# Reading a Helical Binder's Interface, One Mutation at a Time

How can one small protein satisfy a surface that is both greasy and charged? This is the problem posed by the Mor transcription activator domain-containing protein, a bacterial target. Its binding site sets aliphatic and aromatic side chains among lysines and a few acids. A binder has to cover the greasy parts without burying stray charge, and to place its own charges opposite the right partners.

All structures and binding outcomes here come from a predictive model; nothing was measured at the bench.

Target sequence: MNWLDDLKPEELPPHYQEMVSIIGLEATMKLAEHFSKQPFYFTGLDELVRKKKEDYIRKNFTGSNHNALARATGYGRRWVYAILSATPDDRQADLFIGKNF

Starting design: MEEELRLLKENEEKVRKLINVYRRAGEKQKAEQISVLLEIAEMGPPFFEDVKSEMTPEQQESVLRTLQTLAEIFRDLREKEERRSQ

In silico complex, binder last:
Amino acid sequence: MNWLDDLKPEELPPHYQEMVSIIGLEATMKLAEHFSKQPFYFTGLDELVRKKKEDYIRKNFTGSNHNALARATGYGRRWVYAILSATPDDRQADLFIGKNF
Amino acid sequence: MEEELRLLKENEEKVRKLINVYRRAGEKQKAEQISVLLEIAEMGPPFFEDVKSEMTPEQQESVLRTLQTLAEIFRDLREKEERRSQ
Repeated sequence: MNWLDDLKPEELPPHYQEMVSIIGLEATMKLAEHFSKQPFYFTGLDELVRKKKEDYIRKNFTGSNHNALARATGYGRRWVYAILSATPDDRQADLFIGKNF
Repeated sequence: MEEELRLLKENEEKVRKLINVYRRAGEKQKAEQISVLLEIAEMGPPFFEDVKSEMTPEQQESVLRTLQTLAEIFRDLREKEERRSQ
């Protein structure tokens, strides 16, 4: 059954109606169907991506390319400086990142 | 997966709007999944391969399915826009 033909957009939850304004009805319902079929969410992936971005910064630092690294990773310059000042095992010594500035 | 990552990156504005809609609706897990995929897409294919190497098979399957669904959506939207431009 093509339930999209029988669907009344105004009967959708408000956030789905907002999604329709962004990507259209068909795409909204395709995304909703996708998430309904997905049996689990990949928790912890944000932490893995953060770790890999930090590794990227350290691996690609040339001594002066802080702005380029910030742009590439989407991090702020201050955070890039902090990452380059710390080692992966030296978290407590980097109180600058963890302090309320 | 290069094409799928490129499609997300090219449509960053709409992707960020979707993330915000899910967050405001309390759908935090959905918002997080899309947000992480956008971060990966902005870094590019070599970064994706590096992250993927540390994923479980279940995470890889979930990531790939979500990425493919989003890419299909934006591919279809691009094709509709191209027809309107002609």

The starting design is an 86-residue bundle of four helices. In its modelled complex, binder L18, Y22, I34 and I73 meet greasy target residues such as I22, L31 and F35. Binder E39, D50 and E54 pair with target lysines K52 and K53, and binder E72 and D76 pair with target K30.

Each mutant below is compared with the reference, the best design so far. A mutant predicted to be better becomes the new reference; otherwise the reference stays.

## 1. K17E and I34T

Would the mutant carrying K17E and I34T outcompete the reference for the target?

Result: Plausibly not; the two are predicted to be evenly matched, and the reference stays. On helix 1, binder K17 packs against target I22, and E17 still does. On helix 2, I34 packs against target F35, while the smaller, polar T34 only grazes it. Binder V21 also loses target M19, and Y22 loses L31. The contacts don't explain why these losses cost nothing overall.

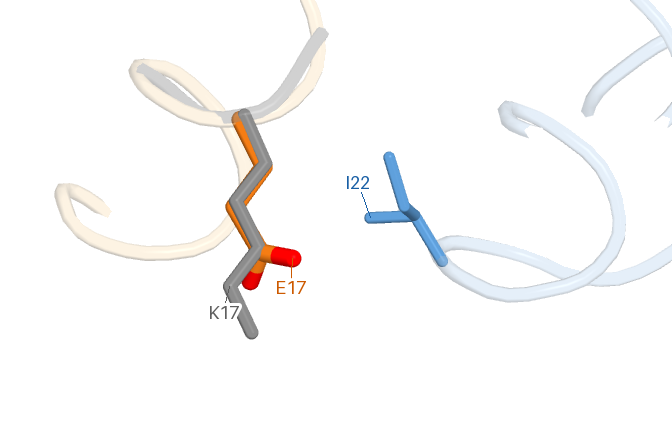
Close-up of K17E, with the old side chain in gray, the new one in orange and target residue I22 in blue. Each close-up shows one of several predicted models, with close polar atoms joined by dashes; the text follows the consensus of the predictions, so the two can differ.

## 2. V63A

For a short answer: what is the expected effect of V63A on binding?

Result: Expected to have almost no effect, so the reference is unchanged. V63 sits on helix 4 and packs against target F42. A63 is smaller but keeps that contact, while V21 elsewhere loses target M19. A likely reading is that a small greasy side chain is enough beside this ring.

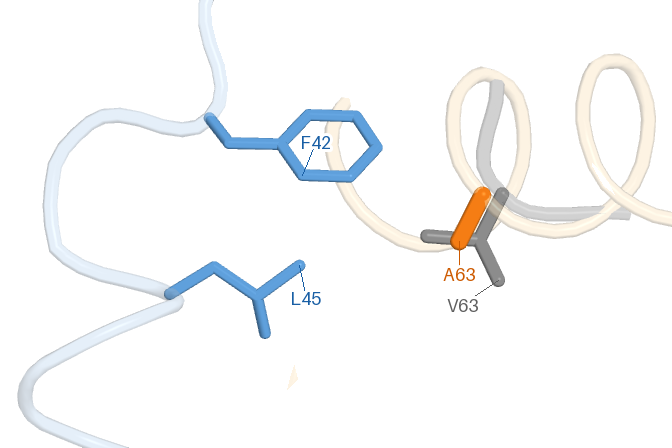
Close-up of V63A with target residues F42 and L45.

## 3. K30L and R65S

Do K30L and R65S together disrupt the binder's association with the target?

Result: No, association is predicted to be about the same, and the reference stays. Binder K30, on helix 2, packs against target F35; L30 does too, and adds target Y41. On helix 4, R65 and S65 alike only brush target H34. Binder T66 gains F35, but Y22 loses L31 and M55 loses L45. The greasier residue plausibly suits the aromatic rings, with those losses offsetting it.

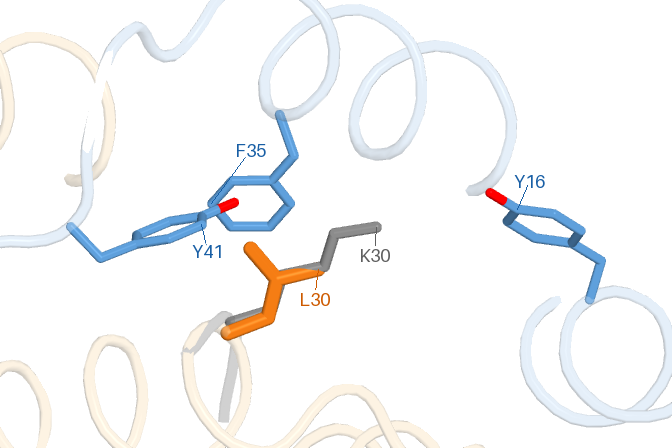
Close-up of K30L with target residues Y16, F35 and Y41.

## 4. L18R and D50V

Would a mutant with L18R and D50V outcompete the reference?

Result: No, plausibly it would lose, and by a wide predicted margin. The reference stays. In it, binder L18 on helix 1 packs against target M19, I22 and I23, while D50 on helix 3 forms a salt bridge with K52. The mutant's pose is too uncertain for its new contacts to be read. Placing a charge against a greasy patch is a likely problem, but so is removing the acid beside K52, and this mutant cannot separate them.

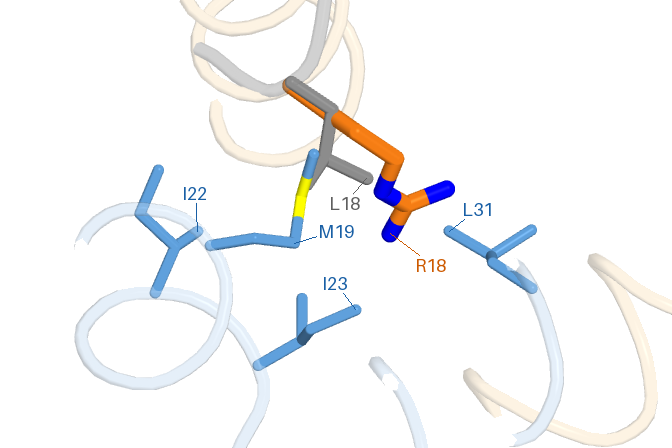
Close-up of L18R with target residues M19, I22, I23 and L31.

## 5. E39R

What is the expected effect of E39R on binding?

Result: Expected to enhance binding, so this mutant becomes the reference. On helix 2, E39 forms a salt bridge with target K53. R39 instead pairs with target D46, and its backbone hydrogen-bonds to K53. Binder E42 takes over the salt bridge with K53, Q59 packs on L45, and S62 hydrogen-bonds to the backbone of Y41, though V36 loses L45. The gain plausibly reflects opposite charges meeting at D46, where glutamate's charge is a poor match.

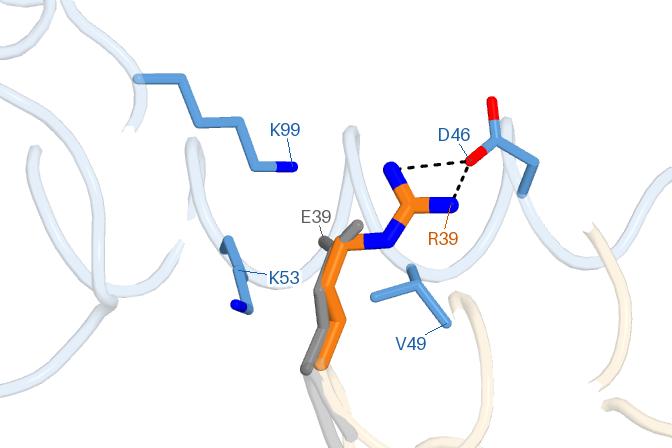
Close-up of E39R with target residues D46, V49, K53 and K99.

## 6. R16L and R39Q

Does the pair R16L and R39Q disrupt association with the target?

Result: No, association is predicted to improve, and both mutations are carried forward. On helix 1, R16 has no steady contact, and L16 only grazes target N100 and F101. At position 39, the arginine's salt bridge with D46 disappears, but Q39 packs against target V49, K53 and F101 and hydrogen-bonds to K53. V36 regains L45, while E42 loses K53. A neutral side chain may sit more easily beside a lysine than arginine does, though R16L could also contribute.

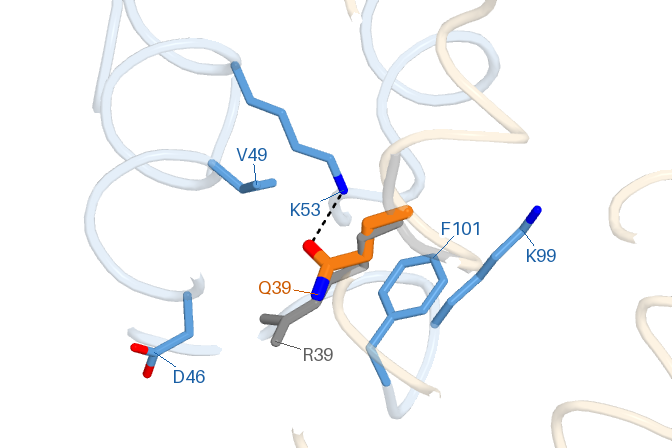
Close-up of R39Q with target residues D46, V49, K53, K99 and F101.

## 7. Y22R and E32R

Would the mutant with Y22R and E32R outcompete the reference?

Result: No, plausibly it would lose, with a large predicted drop. The reference stays. Binder Y22, on helix 1, packs against target H15, M19, L31 and F35; R22 keeps only M19 and F35. On helix 2, E32 sits near the like-charged D46, and R32 turns that into a salt bridge. E27 also gains a hydrogen bond to H15, but V36, Q59 and S62 lose F42, L45 and F40 respectively. A charged residue in Y22's greasy surroundings is a plausible culprit, though the two mutations are not separated.

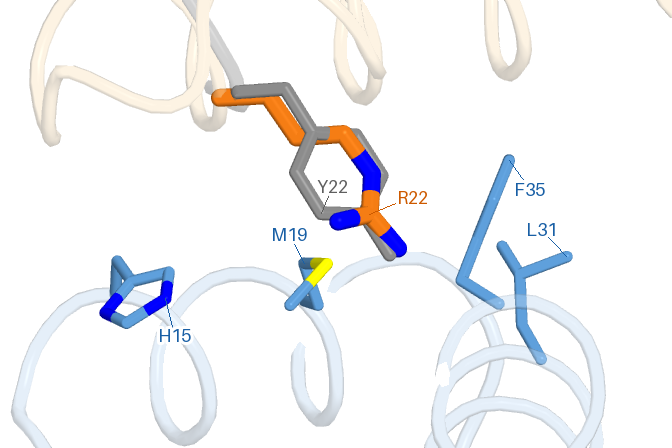
Close-up of Y22R with target residues H15, M19, L31 and F35.

## 8. R23S and Q33L

What is the expected effect of R23S and Q33L on binding?

Result: Expected to diminish binding severely, leaving the reference in place. In the reference, the side chain of binder R23, on helix 1, hydrogen-bonds to the backbone of target F101, and Q33 on helix 2 packs against F42. No trustworthy arrangement emerges for the mutant, so its contacts stay unknown. Serine is probably too short to replace arginine's reach, but Q33L may matter as well.

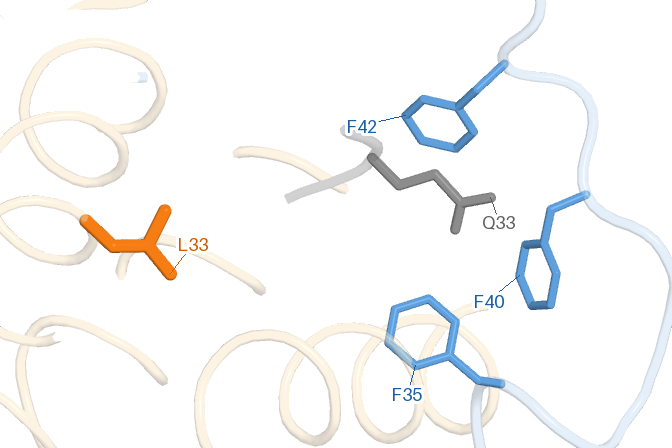
Close-up of Q33L, laid onto the earlier design's pose, with target residues F35, F40 and F42.

## 9. D50E

Does D50E disrupt the binder's association with the target?

Result: No, association is predicted to be essentially unaffected, and the reference stays. On helix 3, D50 packs against target K52 and forms a salt bridge with it. E50 barely reaches K52 in the model, yet the ranking holds. Keeping a negative charge near the lysine may be what matters more than the exact contact.

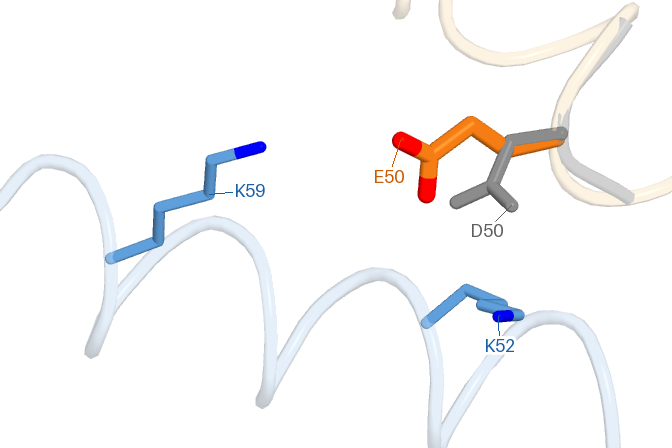
Close-up of D50E with target residues K52 and K59.

## 10. K17M and E42L

Would the mutant with K17M and E42L outcompete the reference?

Result: Yes, plausibly it would; it is predicted to bind better and becomes the reference. On helix 1, M17 packs against target I22 just as K17 does. On helix 2, E42 has a salt bridge with target K99 and packs against F101; L42 gives up the bridge and keeps F101. Binder L37 loses F42. Greasy side chains plausibly suit I22 and F101 better than charged ones, but the gain belongs to the pair.

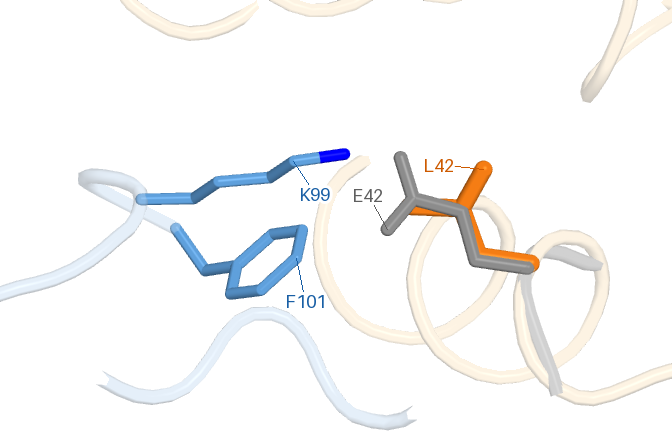
Close-up of E42L with target residues K99 and F101.

## 11. E58W

What is the expected effect of E58W on binding?

Result: Expected to have little or no effect, so the reference stays. E58, on helix 4, packs against target Y41, and so does W58. Binder L37 regains its contact with F42. An aromatic side chain beside a tyrosine looks attractive on paper, but the contacts don't show why it brings no advantage here.

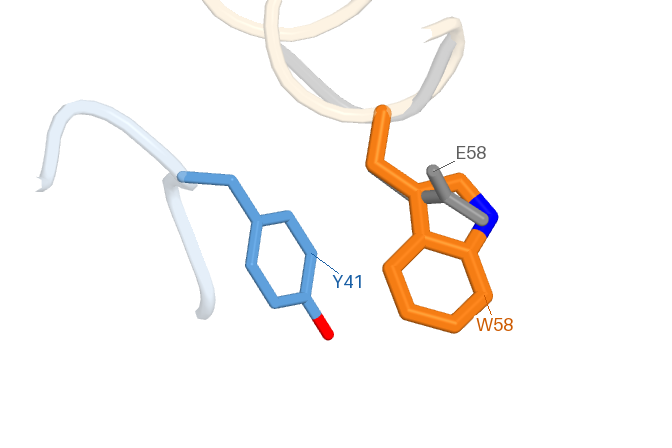
Close-up of E58W with target residue Y41.

## 12. L42K

Does L42K disrupt association with the target?

Result: Yes, association is predicted to be badly disrupted, and the reference stays. L42 packs against target F101; K42 loses it and only skims A72. Neighbours suffer too: E12 loses its salt bridge with K99, R23 its hydrogen bond to the backbone of F101, and L38 its packing on F101. L37 gains F42. A positive charge is plausibly a poor fit here, between a greasy ring and the target's own K99.

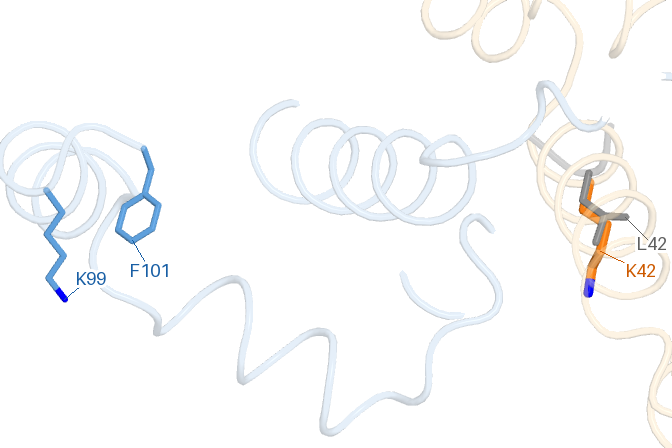
Close-up of L42K with target residues K99 and F101.

## 13. Y22N and R65Q

Would the mutant with Y22N and R65Q outcompete the reference?

Result: Plausibly not; the prediction has them evenly matched, and the reference stays. N22 barely meets target H15 and M19 and loses L31 and F35 altogether. R65's hydrogen bond to the backbone of K37 and packing on F40 shrink to light touches on H34 and F40 by Q65. In partial exchange, binder K30 hydrogen-bonds to target Y16, T66 packs on F42, and D76 pairs with target K30. These gains may offset the losses.

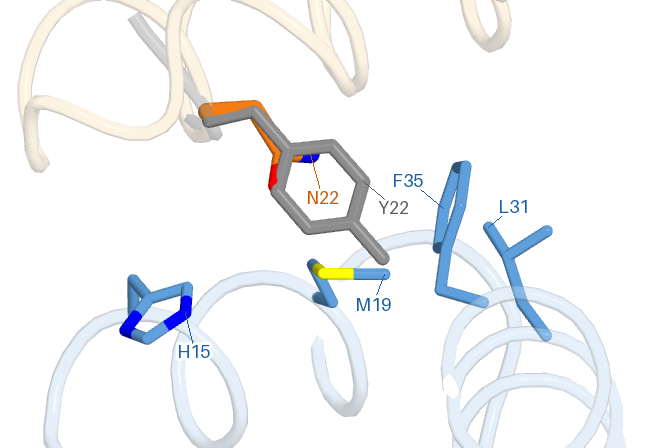
Close-up of Y22N with target residues H15, M19, L31 and F35.

## 14. A25P and E54D

What is the expected effect of A25P and E54D on binding?

Result: Expected to diminish binding, so the reference stays. Binder A25, on helix 1, packs against target H15; P25 has no steady contact. On helix 3, D54 keeps E54's packing on L48 and K52 and its salt bridge with K52. R24 swaps its salt bridge with E18 for packing on H15, I40 loses V49, and V36 trades F42 for V49. E32 gains a hydrogen bond to the backbone of D46. Proline fits poorly inside a helix, which makes A25P the likelier cause, though this is unproven.

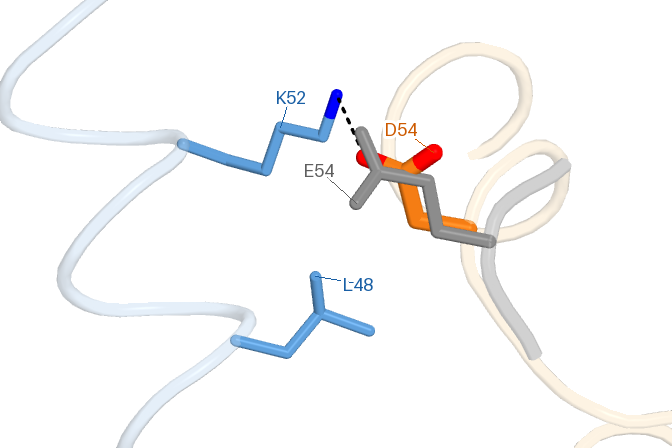
Close-up of E54D with target residues L48 and K52.

## 15. F47M

Does F47M disrupt association with the target?

Result: Yes, predicted association falls sharply, and the reference stays. On helix 3, F47 packs against target V49, K52 and K53; M47 keeps only V49. Q33 and V36 lose F42, and I40 loses V49. New contacts appear from V36 to V49, L42 to K99 and T66 to F35, but they evidently don't compensate. An aromatic ring plausibly suits the two lysines better than methionine's flexible chain.

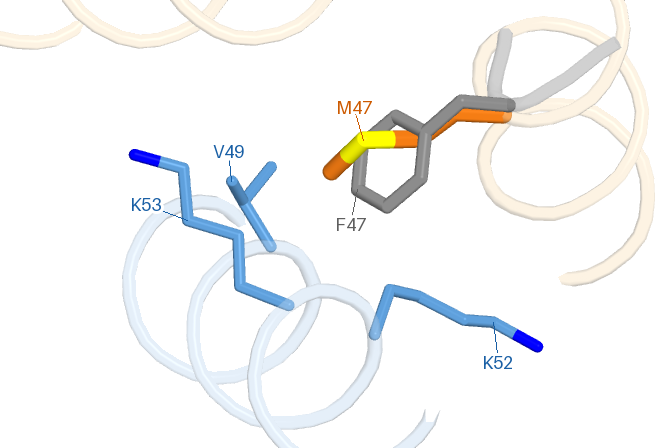
Close-up of F47M with target residues V49, K52 and K53.

## 16. Q59W and T69S

Would the mutant with Q59W and T69S outcompete the reference?

Result: No, plausibly it would lose; binding is predicted to be worse, and the reference stays. On helix 4, Q59 packs against target Y41 and L45 and hydrogen-bonds to the backbone of T43. W59 packs on F42, T43, G44 and L45 without that bond. S69 keeps T69's packing and hydrogen bond with H34. V36 and V51 gain V49 and T66 gains F42, while E32 loses D46 and Q39 loses V49 and K53. Tryptophan's bulk may be disturbing its surroundings.

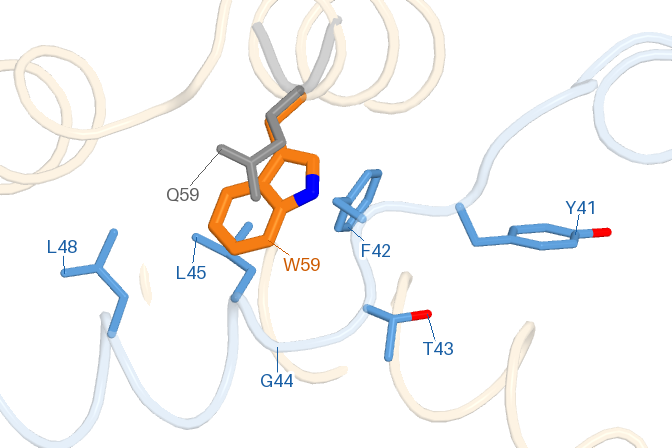
Close-up of Q59W with target residues Y41, F42, T43, G44, L45 and L48.

## 17. E12Q and D50Y

What is the expected effect of E12Q and D50Y on binding?

Result: Expected to diminish binding greatly, and the reference stays. Binder E12, on helix 1, packs on and forms a salt bridge with target K99; Q12 has no steady contact. Y50 still packs on K52 and hydrogen-bonds to K52 and D55, but D50's salt bridge is gone. Q29 gains F40, E32 the backbone of D46, and V36 gains V49 but loses F42; I40 loses V49 and Q59 the backbone of T43. Both mutations remove a negative charge facing a lysine, a plausible shared fault.

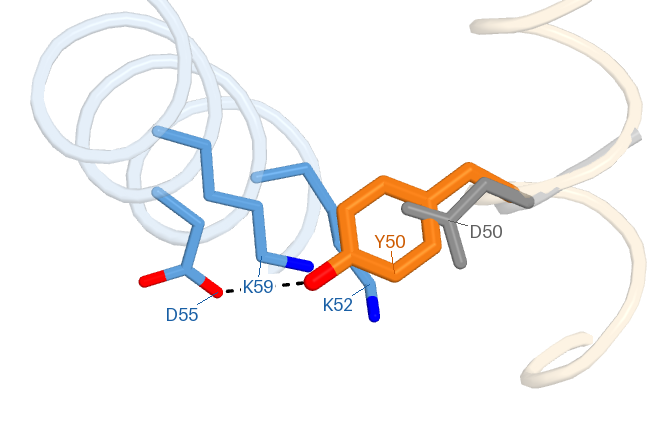
Close-up of D50Y with target residues K52, D55 and K59.

## 18. Q39D

Does Q39D disrupt association with the target?

Result: Yes, association is predicted to weaken, and the reference stays. D39 packs against target V49 and K53 and gains a salt bridge with K53, but loses F101. E12's salt bridge with K99, R23's hydrogen bond to the backbone of F101 and L38's packing on F101 go as well. A negative charge near target D46 is a plausible drawback that the new salt bridge doesn't repay.

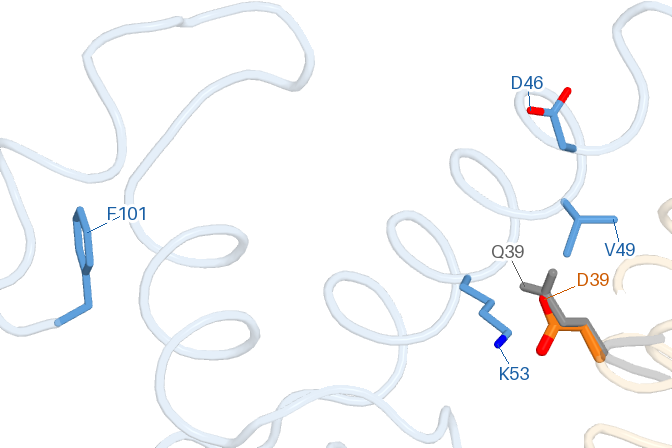
Close-up of Q39D with target residues D46, V49, K53 and F101.

## The best design

The overall best is the reference set by K17M and E42L. It differs from the starting design by R16L, K17M, E39Q and E42L, and is predicted to bind far better.

Final design: MEEELRLLKENEEKVLMLINVYRRAGEKQKAEQISVLLQIALMGPPFFEDVKSEMTPEQQESVLRTLQTLAEIFRDLREKEERRSQ

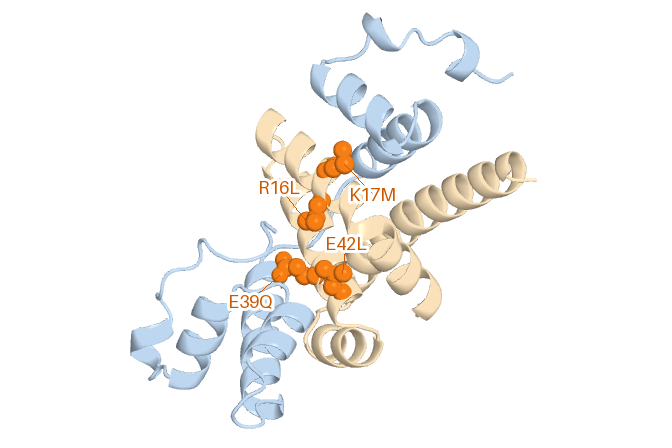
The whole final complex, target in pale blue and binder in pale orange, with the side chains that differ from the start as orange spheres.

## What this target wants from a binder

The predictions favor a greasy side chain at binder position 42, against target F101: lysine there, tested alone, is far worse than leucine. They favor an aromatic ring at 47, where phenylalanine lies over V49, K52 and K53 and methionine falls well short. At 39, beside both D46 and K53, neutral glutamine looks best. Aspartate alone is worse; arginine improves on glutamate but trails glutamine, though that last step came with R16L.

Position 50 seems to want an acid near K52. Aspartate and glutamate do equally well, while valine and tyrosine appear only in poor mutants that carry a second mutation. E12, facing K99, may matter for the same reason, with the same doubt.

L18 against the I22 patch, R23 at the F101 backbone, A25 within its helix and Q59 near T43 are best left alone, though each was tested only in a pair. Position 22 tolerates asparagine alongside R65Q, while arginine appears only in a far worse pair; avoiding a charge there is sensible but not settled. Positions 58 and 63 look forgiving.

What to avoid, then, is positive charge beside F101, loss of acids facing lysines, and proline within a helix. A new contact is no guarantee either: several mutants gain some and are still predicted to bind worse.